Designing a minibinder against a flavodoxin-like domain-containing protein

Our target was a flavodoxin-like domain-containing protein with this sequence: MKKVLIAFFSHEGEAYVGGKIVKLKIGNTRVAAQMVHGLTGGDVFRIETEKPYPDDHMETVELAKSEQNAKARPVLKADALKMDAYDTVILGYPNWWGTCPMAVFTFLEGHDFFGKTILPLCTHEGSGMGRSEADIQAACPGAKVEKGLAVTGGRVAQAENDIRKWLERYGF

The minibinder started out as: NLSLEEKKKILREKAKIFLEQAKKADNGEIKDDEVDYDLGLELAKLSMFIVANIKDEKEREEFEKIQAKLFKILFGKHFGH

Computed backbone of the complex, before any changes:
């Protein structure tokens, strides 16, 4: 039986969705991760920074750009993950400035993904995956990074069928 | 320091410059790293201030259209949730 980790990063606060800045109660990436959990039964793990990102949309956007420009690795909350338990990692993240949030790279660099399959699941409002698949592959030598799925965040509630079809391609 | 009218003038003028850069990058005429995204972010903040302070509905709609174009480029293209 394949053991699946669903690791996701999601900012929950003000977001640009459907052409407007709105307050989200649940981040779009978290909604997508919950759908993946319902479809696969995989273990869910939230990638969390020690210092939370601001609630304010503009502050978050500017901090994310600064982190990317500096190639920062934001410190994550300590975790007890045992990566040996998992063959497949479904990695959920929003597209931030063309790739993963820098906190996702902290996570990827902090664990051993050798021999594992990584399935990227990216939420966005128009950009698709950007360069994130290539960046994940570069961060995870020895992993097999598959073609991911880009989900429009404002339509995430209607994405379950797309997610199911995507996962079926990889045996789920 | 700047009056609301001065801010409106700056947004009208500078948004044209930024939006043209973004259009050229989309067309492949310039590289994406040649787009002044720092200017874009400052204009987005300026637009939010202006829209919040205009009382005339027609004038607010003008600036809301500028804001929507900036937001689509800056956040729709570059920032998800």
């Amino acid at each position: 039986m394949k053991k699946v980790l669903i690791a996701f990063f999601s900012h929950e606060g003000e977001a640009y969705v459907g052409g407007k800045i709105v307050k989200l109660k649940i981040g779009n990436t978290r909604v997508a991760a919950q759908m993946v959990h319902g479809l696969t039964g995989g273990d869910v793990f939230r990638i969390e920074t020690e210092k939370p990102y601001p609630d304010d949309h503009m502050e978050t956007v500017e901090l994310a750009k600064s982190e990317q420009n500096a190639k920062a690795r934001p410190v994550l909350k300590a975790d007890a993950l045992k990566m040996d338990a998992y063959d497949t990692v479904i990695l959920g993240y929003p597209n931030w400035w063309g790739t993963c949030p820098m906190a996702v790279f902290t996570f990827l660099e902090g664990h051993d993904f050798f021999g594992k399959t990584i399935l990227p699941l990216c939420t966005h409002e128009g950009s698709g995956m950007g360069r994130s698949e290539a960046d994940i592959q570069a961060a995870c030598p020895g992993a097999k990074v598959e073609k991911g799925l880009a989900v429009t965040g404002g339509r995430v509630a209607q994405a379950e069928n797309d997610i199911r079809k995507w996962l079926e391609r990889y045996g789920f | 320091n700047l009056s609301l009218e001065e801010k409106k003038k700056i947004l009208r003028e500078k948004a044209k410059i930024f939006l043209e850069q973004a259009k050229k990058a989309d067309n492949g005429e310039i590289k994406d790293d040649e787009v002044d995204y720092d200017l874009g972010l400052e204009l987005a903040k300026l637009s939010m201030f202006i829209v919040a302070n205009i009382k005339d509905e027609k004038e607010r709609e003008e600036f809301e259209k500028i804001q929507a174009k900036l937001f689509k480029i800056l956040f729709g293209k570059h920032f998800g949730h």

Every structure and every change in binding was computed, not measured.

The first variant combined E61K, K77E and H81D. In the binder's third helix, Glu61 had no steady target contact and Lys77 made a backbone hydrogen bond to target Ser127, while the terminal His81 touched target Glu14 and Ala15. With these mutations, the binder was expected to bind more tightly, and it became the parent sequence. Asp81 kept the Ala15 contact and hydrogen-bonded to target Trp96, Glu77 only grazed Ser127, and Lys61 found no partner. The new bond may have helped, but no single mutation could be credited.

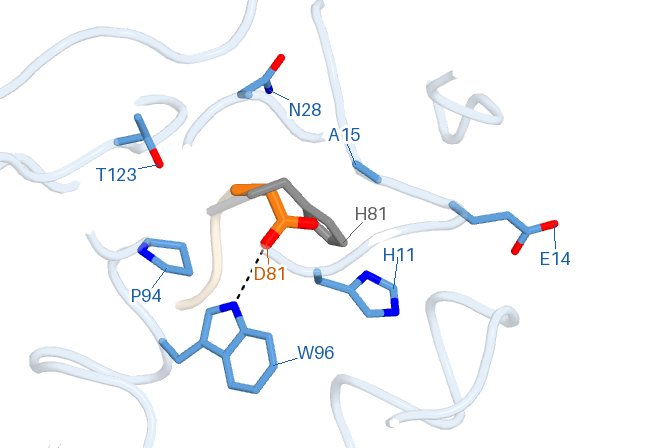
H81D is shown near target Glu14, Ala15 and Trp96, with the old side chain gray, the new one orange and target residues blue. Dashes in these pictures mark polar contacts in a single prediction; the text follows the consensus of the predictions, so the two can differ.

Next came D38R, in the binder's second helix, where Asp38 just brushed target Lys65. Owing to this mutation, the complex was predicted to weaken greatly, so the parent stayed. The binder could no longer be placed with confidence. Perhaps a long, positive side chain was repelled by the lysine, where an acid had been compatible.

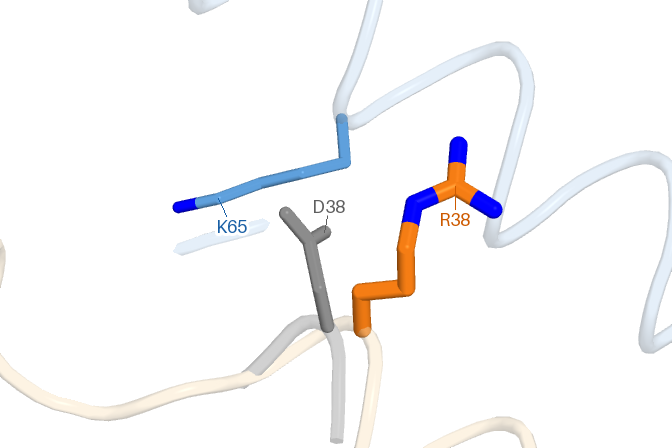
D38R is shown beside target Lys65.

Another variant carried K45Y, G80T and D81M. Binder Lys45 lay against target Met58 and formed a salt bridge with Glu62, the Gly80 backbone bonded to target Asn95 and Trp96, and Asp81 touched target Ala15 and Trp96. With these applied, modelled binding was sharply reduced, and they were dropped. No reliable arrangement emerged. Losing the salt bridge, glycine's flexibility or the aspartate's hydrogen bond could each have contributed.

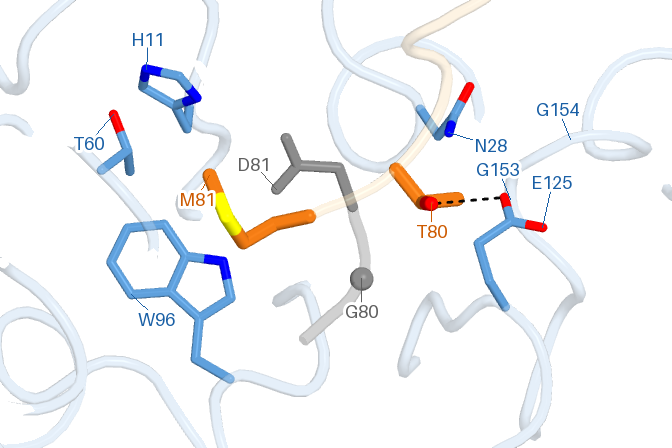
D81M and G80T are shown with target His11, Asn28, Trp96 and Glu125.

Y37V, L41F and A44S all fell in the second helix. Binder Tyr37 rested on target Trp97, Leu41 on target Met58, Val61 and Trp97, and Ala44 scarcely reached Met58. Per the model, the combination probably impaired recognition severely, and the parent was retained. Without a trustworthy structure, we could only suspect lost aromatic packing at 37 or crowding at 41.

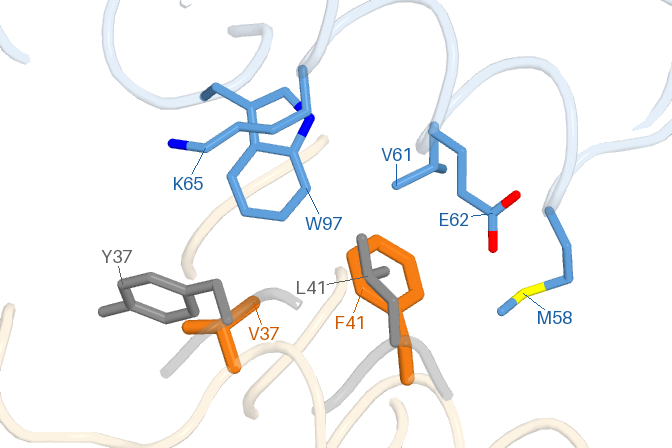
L41F and Y37V are shown with target Met58, Val61 and Trp97.

G76V changed a third-helix glycine whose backbone hydrogen-bonded to those of target Gly126 and Ser127. Once it was made, the predicted interaction was strengthened, and this variant became the parent sequence. Val76 kept those bonds and also leaned on target Tyr16, although binder Leu41 lost target Val61 and binder Phe71 lost target Ile21. The likely gain was a small hydrophobic side chain covering an aromatic surface without disturbing the backbone pairing.

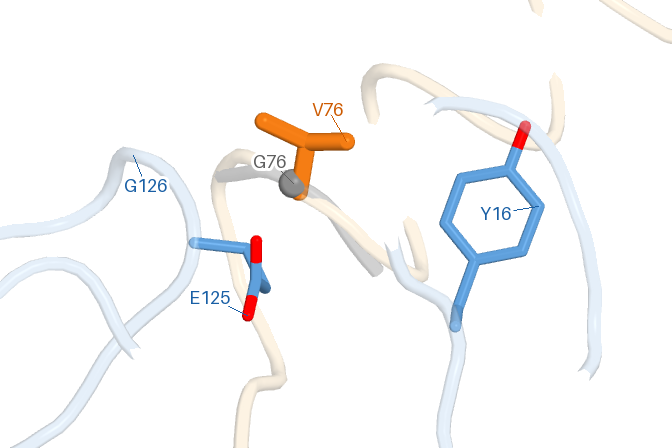
G76V is shown with target Tyr16, Glu125 and Gly126.

Nearby, L74F replaced a binder leucine that sat against target Trp97. With L74F, the binder was expected to bind far less tightly, so leucine stayed. The model gave no dependable complex. A rigid, larger ring may not have fitted the space beside the tryptophan, even though it was still hydrophobic.

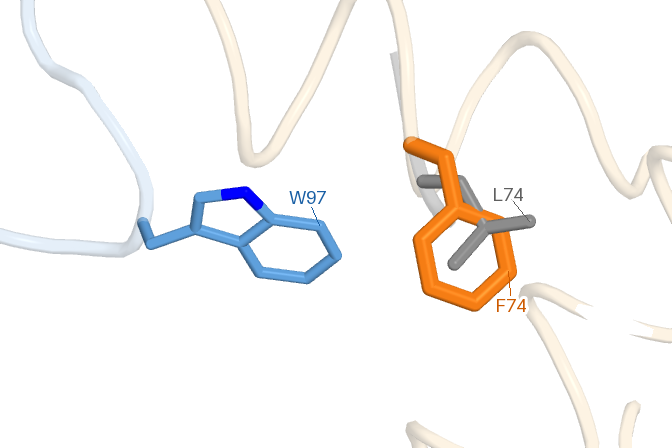
L74F is shown next to target Trp97.

Then came E77S, H78Y and D81E. Binder Glu77 grazed target Ser127, and His78 held target Trp97 through packing and a backbone hydrogen bond. Asp81 touched target Ala15 and bonded to Trp96 and, through its backbone, Thr123. Owing to these mutations, the modelled complex weakened markedly, and none was kept. Ser77 and Tyr78 preserved the old contacts, but Glu81 traded Trp96 for hydrogen bonds to target Ser10, His11, Asn28 and Thr29, and binder Lys45 left target Met58. The new bonds did not explain the result, though the longer acid may have paid heavily for shedding water.

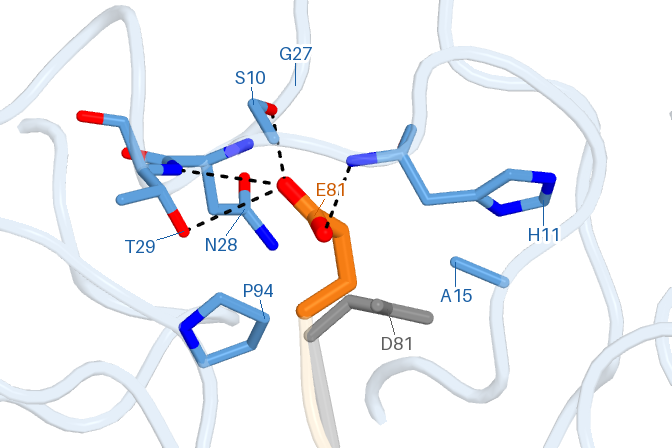
D81E is shown with target Ser10, His11, Asn28 and Thr29.

F75M altered a third-helix ring nestled among target Tyr16, His57, Met58 and Val61. According to the model, it probably damaged recognition badly, and the parent stood. Met75 kept the other partners but no longer reached Val61. This suggested that a broad, flat ring filled the largely hydrophobic patch better than a slim, flexible chain.

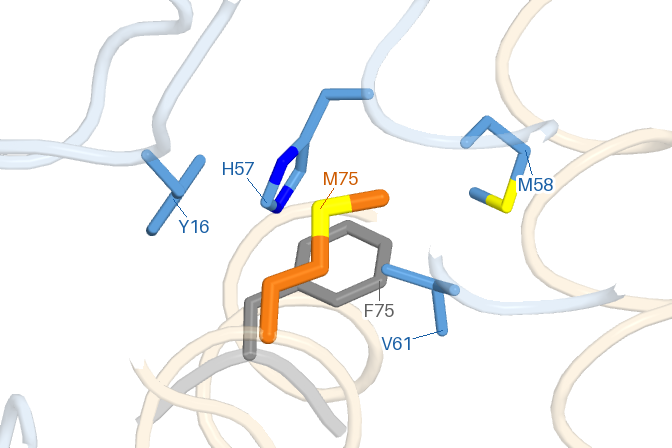
F75M is shown among target Tyr16, His57, Met58 and Val61.

One helical turn earlier, F71R replaced a binder phenylalanine lying on target Tyr16. Once this change was made, the computed interaction was severely undermined, and it was discarded. The binder's position became uncertain. Presumably a charged side chain was a poor substitute for a nonpolar ring on this surface.

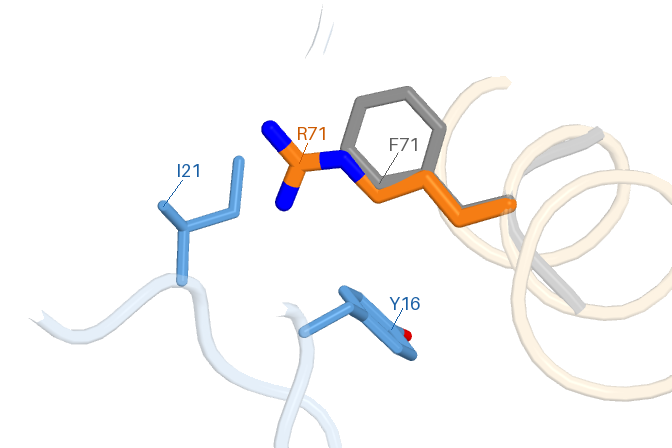
F71R is shown with target Tyr16 and Ile21.

D81K reversed the side-chain charge at the binder's tip, where aspartate contacted target Ala15, Trp96 and Thr123. With D81K applied, predicted binding was greatly reduced, so aspartate remained. Lys81 lay against target Ala15 and Leu24 and made a backbone bond to Asn28, but the bonds to Trp96 and Thr123 disappeared, as did that between binder Val76 and target Ser127. The site seemed to prefer a short hydrogen-bond acceptor, consistent with the earlier methionine and glutamate variants.

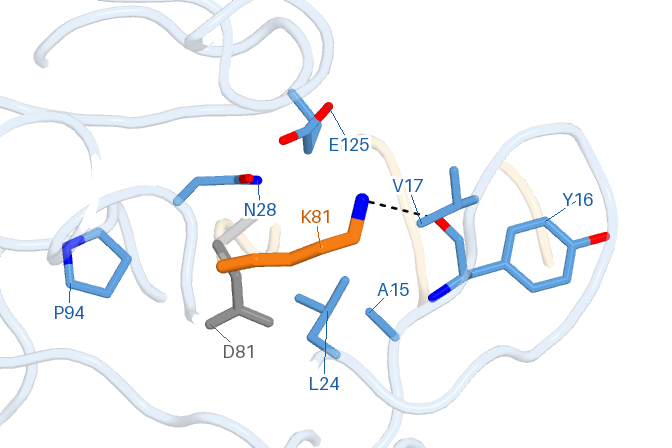
D81K is shown with target Ala15, Leu24 and Asn28.

The next variant joined L74Y, F75Y and F79L. Binder Leu74 touched target Trp97, Phe75 occupied the patch around target Tyr16 and Met58, and Phe79, in the binder's tail loop, sat among target Val61, Ala64, Trp96 and Trp97. Per the model, recognition was probably much poorer, and the variant was set aside. There was no credible structure to inspect. Extra bulk at 74, a buried hydroxyl at 75 and a missing ring at 79 were all plausible causes.

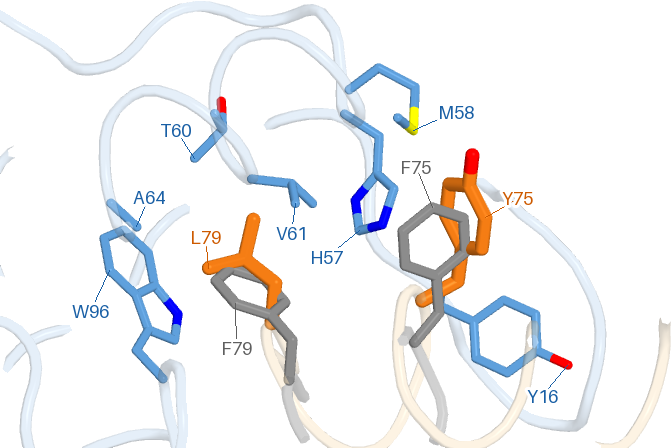
F79L and F75Y are shown with target Tyr16, Met58, Val61 and Trp96.

F79I changed only that loop phenylalanine, the neighbor of target Trp96 and Trp97. Once it was introduced, the predicted interaction was drastically weakened, and the parent was unchanged. The model could not settle on a placement. A shorter, branched side chain probably could not fill the aromatic pocket as the ring had.

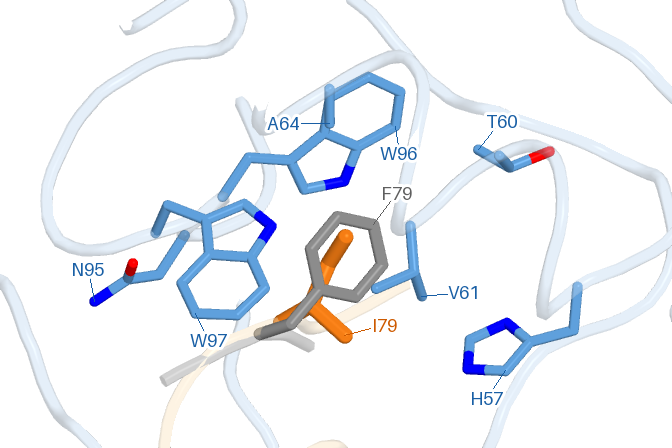
F79I is shown with target Val61, Ala64, Trp96 and Trp97.

Back in the second helix, L41V shortened a binder leucine that by then packed only against target Trp97. With L41V, the binder was expected to bind more tightly, and this became the parent sequence. Val41 touched target Val61 and Glu62 as well as Trp97, and binder Met48 gained target Ile21 and Met58, although binder Gly80 lost its bond to target Trp96. The smaller residue may have let the helix settle closer, which would also fit the poor showing of the variant containing Phe41.

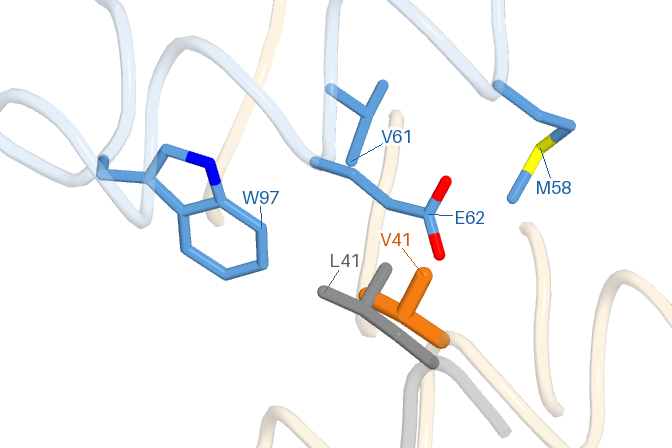
L41V is shown with target Met58, Val61, Glu62 and Trp97.

E77H, H78N and F79M came together. Binder Glu77 skimmed target Ser127, His78 lay on target Trp97, and Phe79 contacted target His57, Thr60, Val61, Ala64, Trp96 and Trp97. Owing to these mutations, the complex was predicted to weaken substantially, and they were not carried forward. His77 and Asn78 kept their predecessors' contacts, but Met79 lost His57 and Trp97, and the backbone bond from binder Val76 to target Gly126 gave way to simple packing. Losing the ring was a likely contributor, given F79I, though this variant did not isolate it.

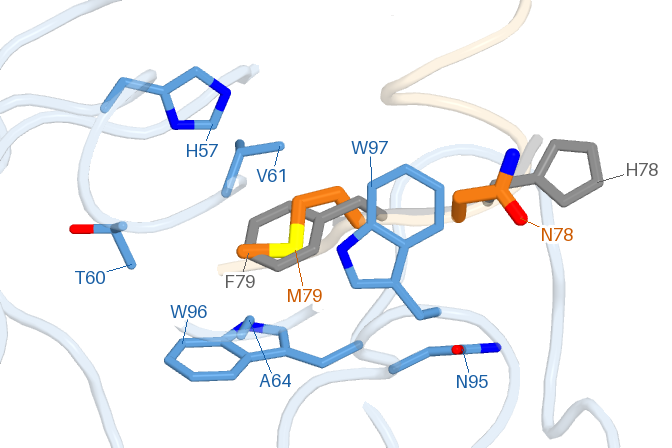
F79M and H78N are shown with target His57, Val61, Trp96 and Trp97.

Another combination was F71I, F75S and D81L. Both binder phenylalanines touched target Tyr16, with Phe75 also reaching His57, Met58 and Val61, while Asp81 engaged target Ala15, Trp96 and Thr123. With these applied, computed binding fell steeply, and the parent was kept. No convincing bound structure appeared. The loss agreed with the single mutations at these positions, and may have reflected both missing aromatic packing and a missing polar anchor.

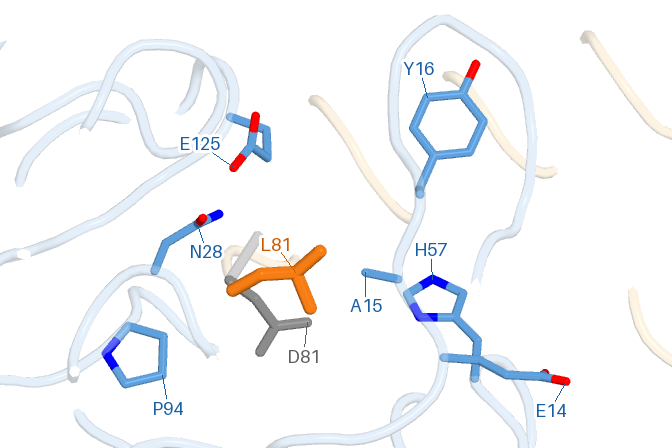
D81L is shown with target Glu14, Ala15, Asn28 and Pro94.

The best design overall carried L41V, E61K, G76V, K77E and H81D. It was predicted to bind far better than the starting design, with a confidently modelled interface.

Its sequence was: NLSLEEKKKILREKAKIFLEQAKKADNGEIKDDEVDYDLGVELAKLSMFIVANIKDEKERKEFEKIQAKLFKILFVEHFGD

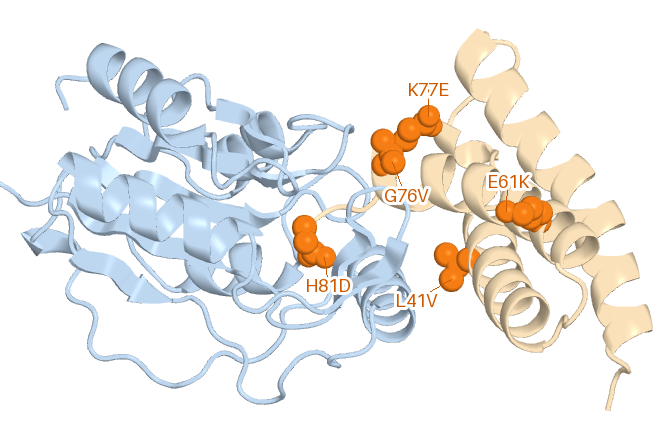
The final complex is shown with the target pale blue, the binder pale orange and the side chains that differ from the start as orange spheres.

So what did this target want from a binder? The predictions favored phenylalanines at binder positions 71, 75 and 79: the first against target Tyr16, the second spanning Tyr16, His57, Met58 and Val61, and the third beside Trp96 and Trp97. Around them, they favored modest hydrophobic side chains, with valine at 41 and 76 and leucine at 74. Aspartate was preferred at 81, where it bonded to target Trp96, and over arginine at 38, near target Lys65.

The favored design also kept backbone hydrogen bonds from binder positions 76, 78, 80 and 81, binder Tyr37 on target Trp97, and the salt bridge from binder Lys45 to target Glu62, though their separate contributions were never isolated. The predictions argued against positive charge at 38, 71 or 81, a bulky ring at 74, and replacing the rings at 75 or 79, even with nonaromatic side chains that were still hydrophobic.